Biochemist: The target is a TIR domain-containing protein from Pseudomonadota, possibly just one domain of it.

Its sequence is: MAKRVFISFDYDNDRHYKNLLLAWNANKEFDFELYDASLKVAINSEDAKYIKTQIKPKIVAAGYLLCIVGKEAGMNDWIRWETQTAVDAGKKLIGVKLEKGNISPPELLNNKATWAMSFTFDAIKKAVEQA

The starting antibody Fv is: VH: EVQLVQSGAEVKKPGSSVKVSCKASGGNFRDSEISWVRQAPGQGLEWMGVILPLGGTADYAQKFQGRVTITADESTSTAYMELSSLRSEDTAVYYCARTDILKSASAFHYWGQGTLVTVSS VL: NFMLTQPHSVSESPGKTVTISCTRSSGSISRSYVQWYQQRPGSAPTTVIYRNDERPSGVPDRFSGSIDSSSNSASLTISGLKTEDEADYYCQSNGNYKNSYVFGGGTKLTVL

Predicted structure:
Amino acid sequence: MAKRVFISFDYDNDRHYKNLLLAWNANKEFDFELYDASLKVAINSEDAKYIKTQIKPKIVAAGYLLCIVGKEAGMNDWIRWETQTAVDAGKKLIGVKLEKGNISPPELLNNKATWAMSFTFDAIKKAVEQA
Amino acid sequence: EVQLVQSGAEVKKPGSSVKVSCKASGGNFRDSEISWVRQAPGQGLEWMGVILPLGGTADYAQKFQGRVTITADESTSTAYMELSSLRSEDTAVYYCARTDILKSASAFHYWGQGTLVTVSS
Amino acid sequence: NFMLTQPHSVSESPGKTVTISCTRSSGSISRSYVQWYQQRPGSAPTTVIYRNDERPSGVPDRFSGSIDSSSNSASLTISGLKTEDEADYYCQSNGNYKNSYVFGGGTKLTVL
């Protein structure tokens, strides 16, 4: 069965990388099921507690959380919450560091994660397989 | 060197459609986004939508949702923008612009020469 | 979404320095990268600054970009002004899902 991977990312800055990852997967260049359940902006609510009730089941249904670590990912409260939720649910963690100097979420650093140190097909595939 | 070459100017009647092409050469077309940005006479730049040619996924500015269709043909490295139900306020220069996602996802690194679309009776 | 506000026009003499501002109406300017484009009359835009302060190959180092979090603004600074710098300048940043890219209104630079 293909690995089910929840993608956590900063929507405003990094959704382009998420879209490219999904496109690679749809073109069968991966052998994973990438799951973009980060629909916070599509949920018509400003109630963070309600939004979390909609997102948490999707994290729990995945086997893996993959965090795209761009410019603002380490300071993104939603990424930090999603990562901690995956940790609490016993999920495997993957970090994809877009640039060496980007600050990673503490929840990702403080827990065992595998890392792709660049946004390339091969680095991401290897990090997922080794998780 | 990356180059974007657009189709020629068009004169259209209200209610019709226009389809503008943007042929890319050089660089990696597959890992690039192609956006469409228009500029009415004497006005500023206005983003219309984007396509990631790999996978064919497009997103549109809310203002143009339902009237614009953006497509790409990877085999010819060409993106297309079709705007339907044309009105006089759609008279503008239409630019395609390329984002090299792996260089910087936020920037339009390369621009086409622009295509003037004139909508008049 | 937010607006990016630029002065309508600025002018300065050859050899001097000009700064064009780009103020964000809501949310922090420093949360997203800011780009700057130059558009000469009758021509397509070209990128002069991306990622706040980086220059594409071929752009002179007299063009520089900066961010000021206290005024919630970005700035394009052009030193050693030349007559060929006379153009419209647009800032741009990432928007939300309804409008992925937001442009400033543009600034006409006149070199006198």

Where is the site?

Structural biologist: It centres on the target's largely helical stretch from Tyr11 to Trp24, with loops contributing Asp10, Lys71, Glu99 and Phe119, among others. Numbering is sequential along each chain, with no antibody scheme. Every structure and binding outcome here is computed, and none is measured.

Biochemist: What happens with heavy-chain Leu54→Trp + light-chain Asn96→Tyr?

Structural biologist: The leucine rests against target Ala23 and Trp24, while the asparagine grazes Asp12 and Arg15. Predicted affinity falls far below that of the start, and no reliable pose emerges. Either larger ring might crowd the interface.

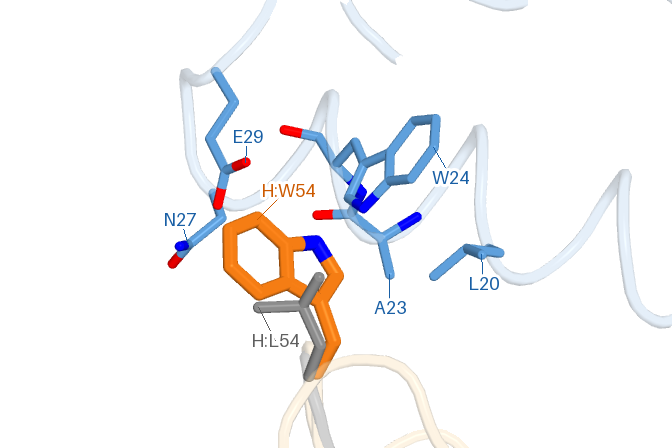
Heavy-chain Leu54→Trp is overlaid on the earlier pose near target Ala23 and Trp24, with the old side chain gray, the new orange and the target blue. Only one of the repeated predictions is pictured each time, with dashes for its possible hydrogen bonds; the text goes by what most predictions agree on, which may be fewer bonds.

Biochemist: And light-chain Ser32→Asp + Tyr97→Phe?

Structural biologist: The serine brushes target Asn13 and Lys71, and the tyrosine brushes Tyr11 and Arg15. The modelled interaction gets much weaker, with no dependable pose. Repulsion from target Asp12 is possible, but the swaps cannot be separated.

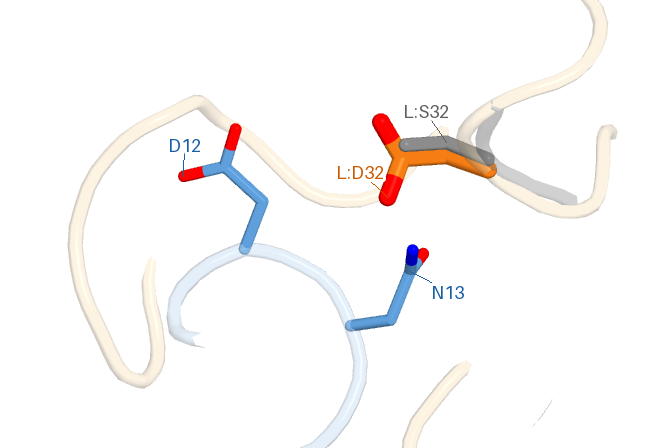
Light-chain Ser32→Asp is overlaid on the earlier pose beside target Asp12 and Asn13.

Biochemist: What about heavy-chain Asp31→Glu?

Structural biologist: This CDR-H1 aspartate scarcely reaches target Leu20 and Trp24. Predicted affinity rises, making this variant the best design so far. Glutamate lies against both and hydrogen-bonds to Trp24, so its extra methylene probably supplies the reach while preserving the charge.

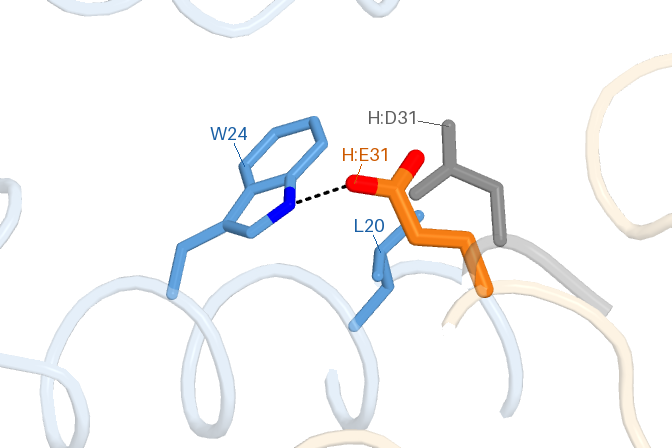
Heavy-chain Asp31→Glu appears with target Leu20 and Trp24.

Biochemist: Building on that, heavy-chain Ile101→Met?

Structural biologist: The CDR-H3 isoleucine nestles against target His16, Tyr17 and Leu20, with a backbone hydrogen bond to Tyr17. Predicted affinity falls sharply. Methionine keeps those neighbours but loses the bond, and contacts shift elsewhere. The stiffer, branched isoleucine may seat the loop better.

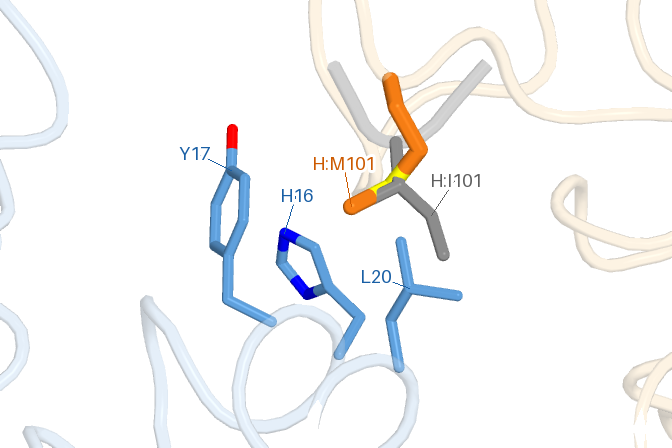
Heavy-chain Ile101→Met appears with target His16, Tyr17 and Leu20.

Biochemist: How does heavy-chain Leu54→Val + light-chain Tyr97→Ile fare?

Structural biologist: The leucine currently meets target Ala23, and the tyrosine meets Tyr11. The modelled interaction gets weaker. Both replacements keep those partners, so the contacts offer no clear explanation.

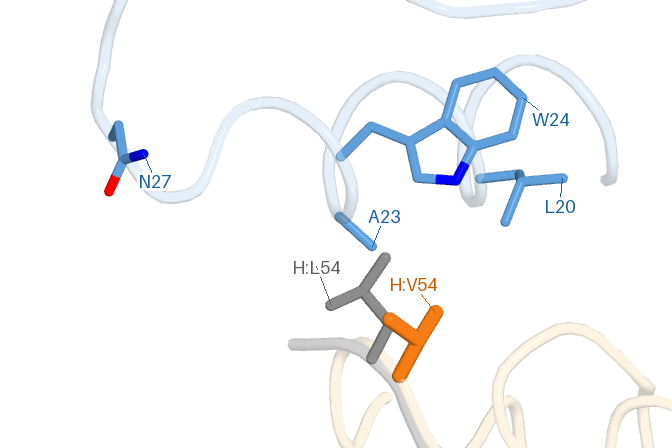
Heavy-chain Leu54→Val is shown near target Ala23 and Trp24.

Biochemist: And heavy-chain Gly55→Val + light-chain Arg31→Glu?

Structural biologist: The glycine skims target Ala23. The CDR-L1 arginine forms salt bridges with target Asp10 and Asp12, plus a backbone hydrogen bond to Asn13. Predicted affinity falls steeply, leaving no trustworthy pose. Glutamate probably repels those aspartates, though valine may also contribute.

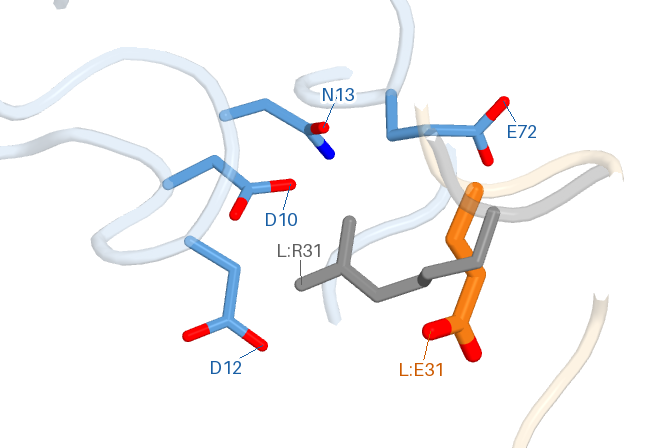
Light-chain Arg31→Glu is overlaid on the earlier pose near target Asp10 and Asp12.

Biochemist: What does light-chain Ser100→Asp do?

Structural biologist: This CDR-L3 serine hydrogen-bonds to target Arg15 through both backbone and side chain. Predicted affinity is about unchanged, and the swap is not kept. Aspartate only grazes Arg15, and light-chain Arg31 trades its bridge to target Asp10 for contact with Glu72. Nearby opposite charges do not guarantee a salt bridge.

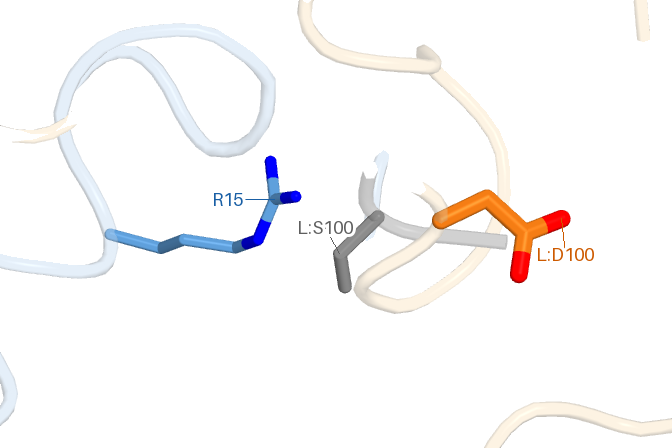
Light-chain Ser100→Asp appears beside target Arg15.

Biochemist: What about heavy-chain Ala105→Pro + light-chain Asn99→Asp?

Structural biologist: The alanine sits against target His16 and Tyr17, while the asparagine has no lasting target contact. The modelled interaction gets stronger, and both swaps carry forward. Proline keeps the same partners, aspartate stays unengaged, and light-chain Tyr101 loses its hydrogen bond to target His16. The contacts don't explain the gain. Proline might stiffen CDR-H3, but neither swap is tested alone.

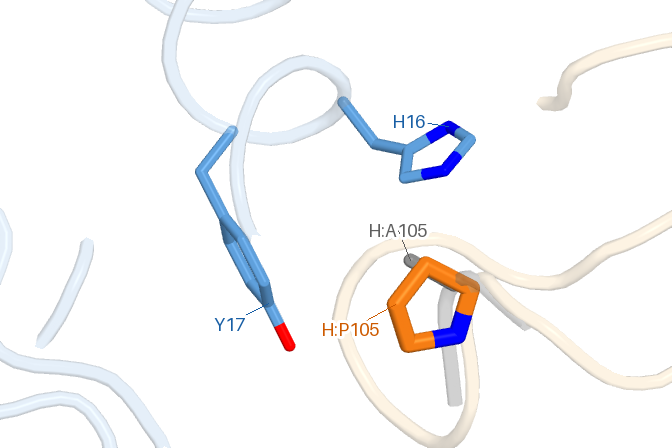
Heavy-chain Ala105→Pro appears with target His16 and Tyr17.

Biochemist: And light-chain Arg31→Lys + Asn94→Arg?

Structural biologist: The original arginine pairs with target Asp10 and Asp12, and the asparagine hydrogen-bonds to Asp12's backbone. There is a large fall in predicted affinity, with no settled pose. Lysine may not reproduce arginine's forked bonding geometry, or the new arginine may be too bulky.

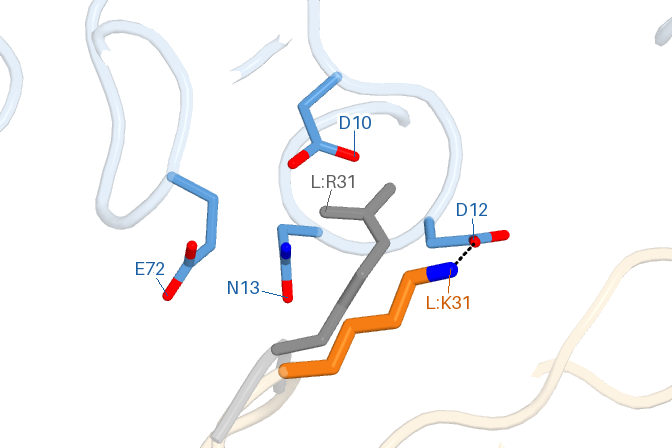
Light-chain Arg31→Lys is overlaid on the earlier pose near target Asp10 and Asp12.

Biochemist: How about light-chain Asn94→Asp + Asn96→Asp?

Structural biologist: The first bonds to target Asp12's backbone, and the second now leans on Lys40. The modelled interaction gets far weaker. Light-chain Asp94 bonds to target His16 instead, light-chain Asp96 forms a salt bridge with target Lys40, and light-chain Ser32 loses its bond to target Asn13. Added negative charge near the target's aspartates may outweigh the new bridge.

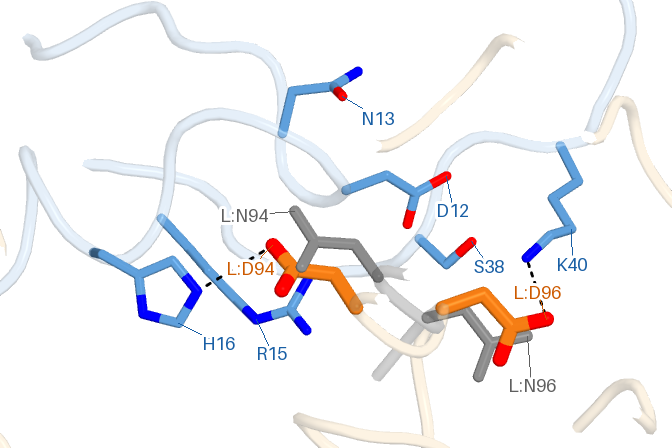
Light-chain Asn94→Asp + Asn96→Asp appears with target Asp12, His16 and Lys40.

Biochemist: What comes of heavy-chain Asp59→Arg?

Structural biologist: This CDR-H2 aspartate has no consistent target partner. Predicted affinity falls a long way. Arginine brushes target Asn19, and despite gains elsewhere, heavy-chain Glu33 lets go of target His16 and light-chain Ser32 loses its bond to target Asn13. The charge reversal may disturb the interface indirectly.

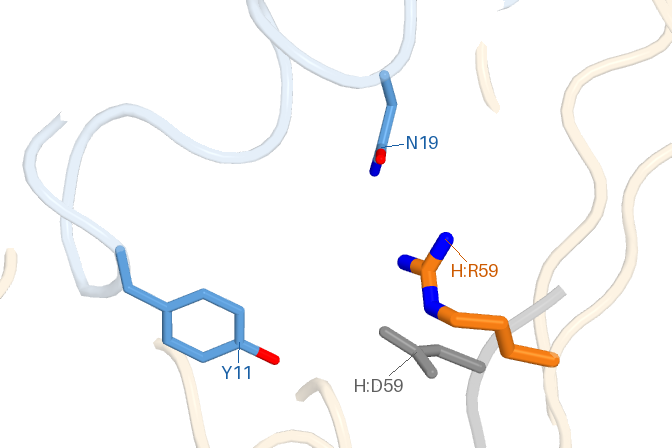
Heavy-chain Asp59→Arg is shown with target Tyr11 and Asn19.

Biochemist: And heavy-chain Glu31→Phe + light-chain Arg31→His?

Structural biologist: The glutamate engages target Leu20 and Trp24, and the arginine bridges Asp10 and Asp12. The modelled interaction gets much weaker, and the pose is uncertain. Phenylalanine cannot make glutamate's hydrogen bond, and histidine is short and mostly neutral, so either could be responsible.

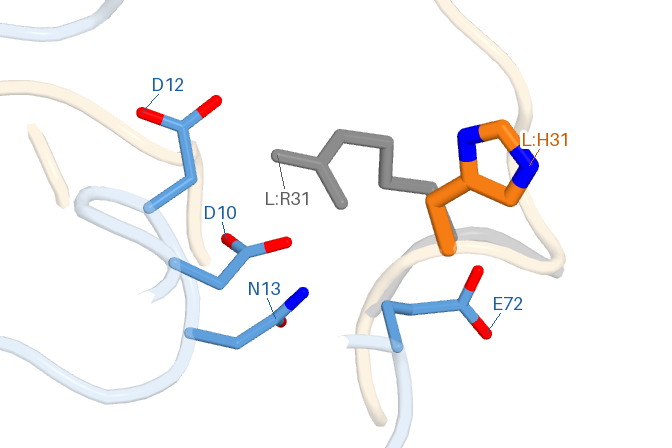
Light-chain Arg31→His is overlaid on the earlier pose near target Asp10 and Asp12.

Biochemist: What about heavy-chain Leu52→His + Leu102→Met?

Structural biologist: The first leucine covers target Asn19 and Leu20, the second Leu20 and Phe119. Predicted affinity falls heavily. Methionine keeps its partners, while histidine hydrogen-bonds to Asn19 but leaves Leu20. Bonds to target Tyr17 and Asn13 also disappear. Poorer nonpolar coverage of Leu20 may be part of the cost.

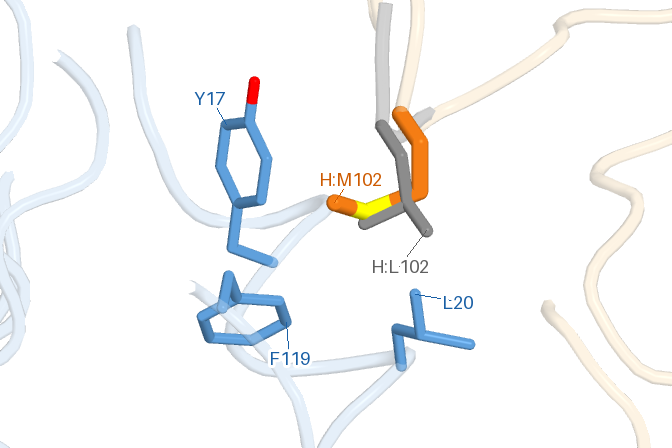
Heavy-chain Leu102→Met appears with target Tyr17, Leu20 and Phe119.

Biochemist: How does light-chain Ser32→Asp + Gly95→Asp fare?

Structural biologist: The serine hydrogen-bonds to target Asn13, and the glycine skims Asp12 and Arg15. This variant's modelled interaction is far weaker, without a reliable pose. As with the earlier aspartate at light-chain position 32, repulsion from target Asp12 is plausible.

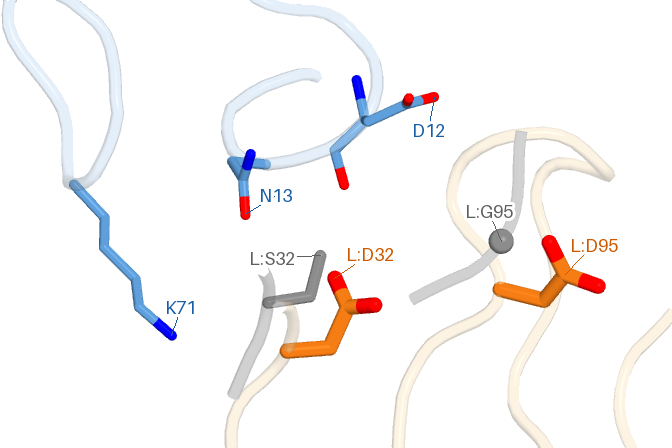
Light-chain Ser32→Asp + Gly95→Asp is overlaid on the earlier pose near target Asp12, Asn13 and Lys71.

Biochemist: And heavy-chain Glu33→Tyr + light-chain Asn96→Ser?

Structural biologist: The CDR-H1 glutamate lies against target His16 and hydrogen-bonds to it, while the asparagine touches Lys40. Predicted affinity falls sharply, and no convincing pose results. Losing the His16 bond could matter, although two things change together.

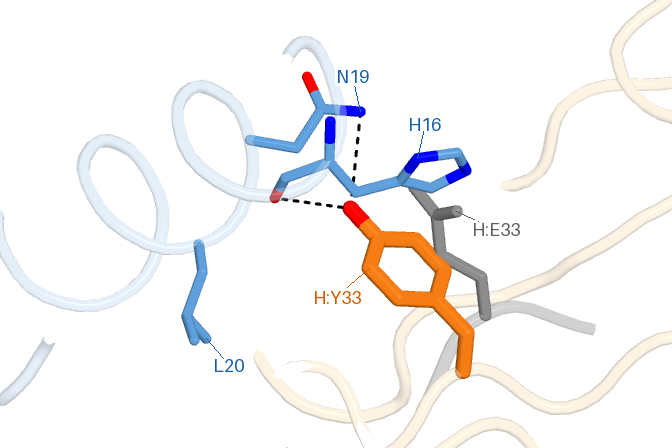
Heavy-chain Glu33→Tyr is overlaid on the earlier pose near target His16, Asn19 and Leu20.

Biochemist: What does heavy-chain Glu33→His do alone?

Structural biologist: It replaces that same partner of target His16. Again the modelled interaction gets much weaker, with no dependable pose. Both variants at this position suggest that His16 favors a carboxylate here over a ring.

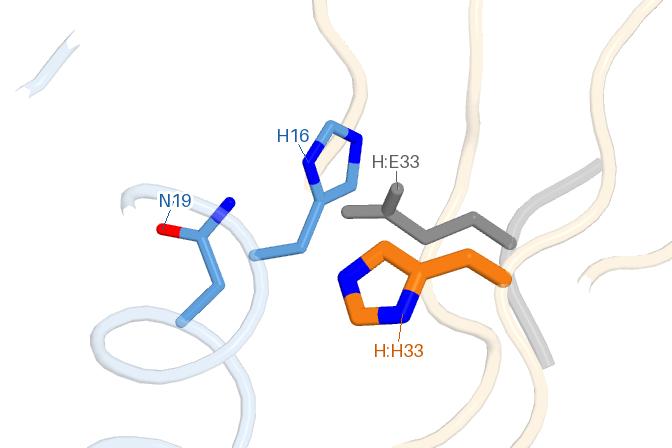
Heavy-chain Glu33→His is overlaid on the earlier pose near target His16 and Asn19.

Biochemist: What about heavy-chain Thr57→Lys + light-chain Tyr97→His?

Structural biologist: The threonine makes no persistent target contact, and the tyrosine rests on target Tyr11 and Ser38. Predicted affinity rises, and both swaps stay. Lysine reaches target Asn19, while histidine keeps Tyr11 but leaves Ser38. The longer lysine may help by extending the interface, but neither swap can take sole credit.

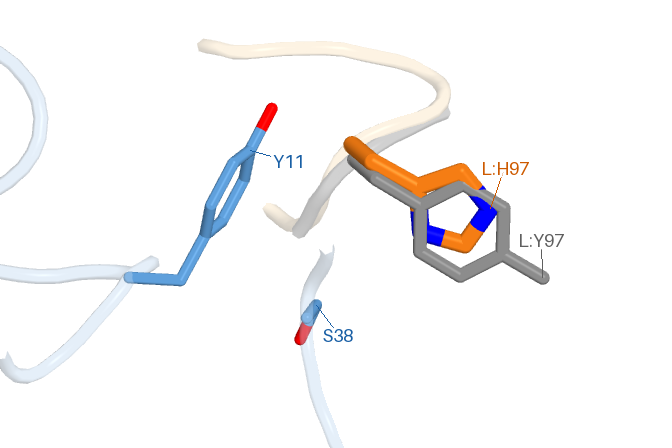
Light-chain Tyr97→His appears with target Tyr11 and Ser38.

Biochemist: Which design is best overall?

Structural biologist: The one combining heavy-chain Asp31→Glu + Thr57→Lys + Ala105→Pro with light-chain Tyr97→His + Asn99→Asp. Its predicted affinity is far above the start's, and its interface is confidently modelled.

Its sequence is: VH: EVQLVQSGAEVKKPGSSVKVSCKASGGNFRESEISWVRQAPGQGLEWMGVILPLGGKADYAQKFQGRVTITADESTSTAYMELSSLRSEDTAVYYCARTDILKSPSAFHYWGQGTLVTVSS VL: NFMLTQPHSVSESPGKTVTISCTRSSGSISRSYVQWYQQRPGSAPTTVIYRNDERPSGVPDRFSGSIDSSSNSASLTISGLKTEDEADYYCQSNGNHKDSYVFGGGTKLTVL

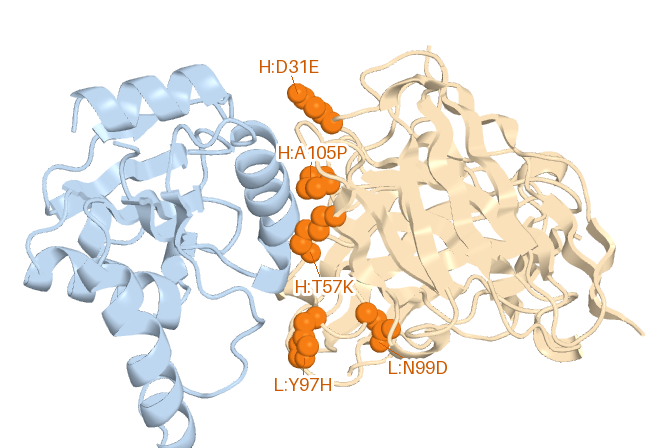
The final complex shows the target in pale blue and the binder in pale orange, with side chains changed from the start as orange spheres.

Biochemist: So what does this target want from a binder?

Structural biologist: The predictions favor nonpolar heavy-chain residues over target Tyr17, Leu20, Ala23 and Phe119, namely leucines at 52, 54 and 102 and isoleucine at 101. Beside them, heavy-chain Glu31 and Glu33 supply hydrogen bonds to target Trp24 and His16. On the light chain, they favor Arg31 facing target Asp10 and Asp12, with small, neutral Ser32 and Asn94 bonding nearby. Heavy-chain Pro105 and Lys57 and light-chain Asp99 and His97 are supported only in their pairs.

The predictions argue against replacing heavy-chain Glu33 with a ring, Ile101 with methionine or Asp59 with arginine. Less directly, the paired swaps discourage altering light-chain Arg31 or adding acids near the target's aspartates.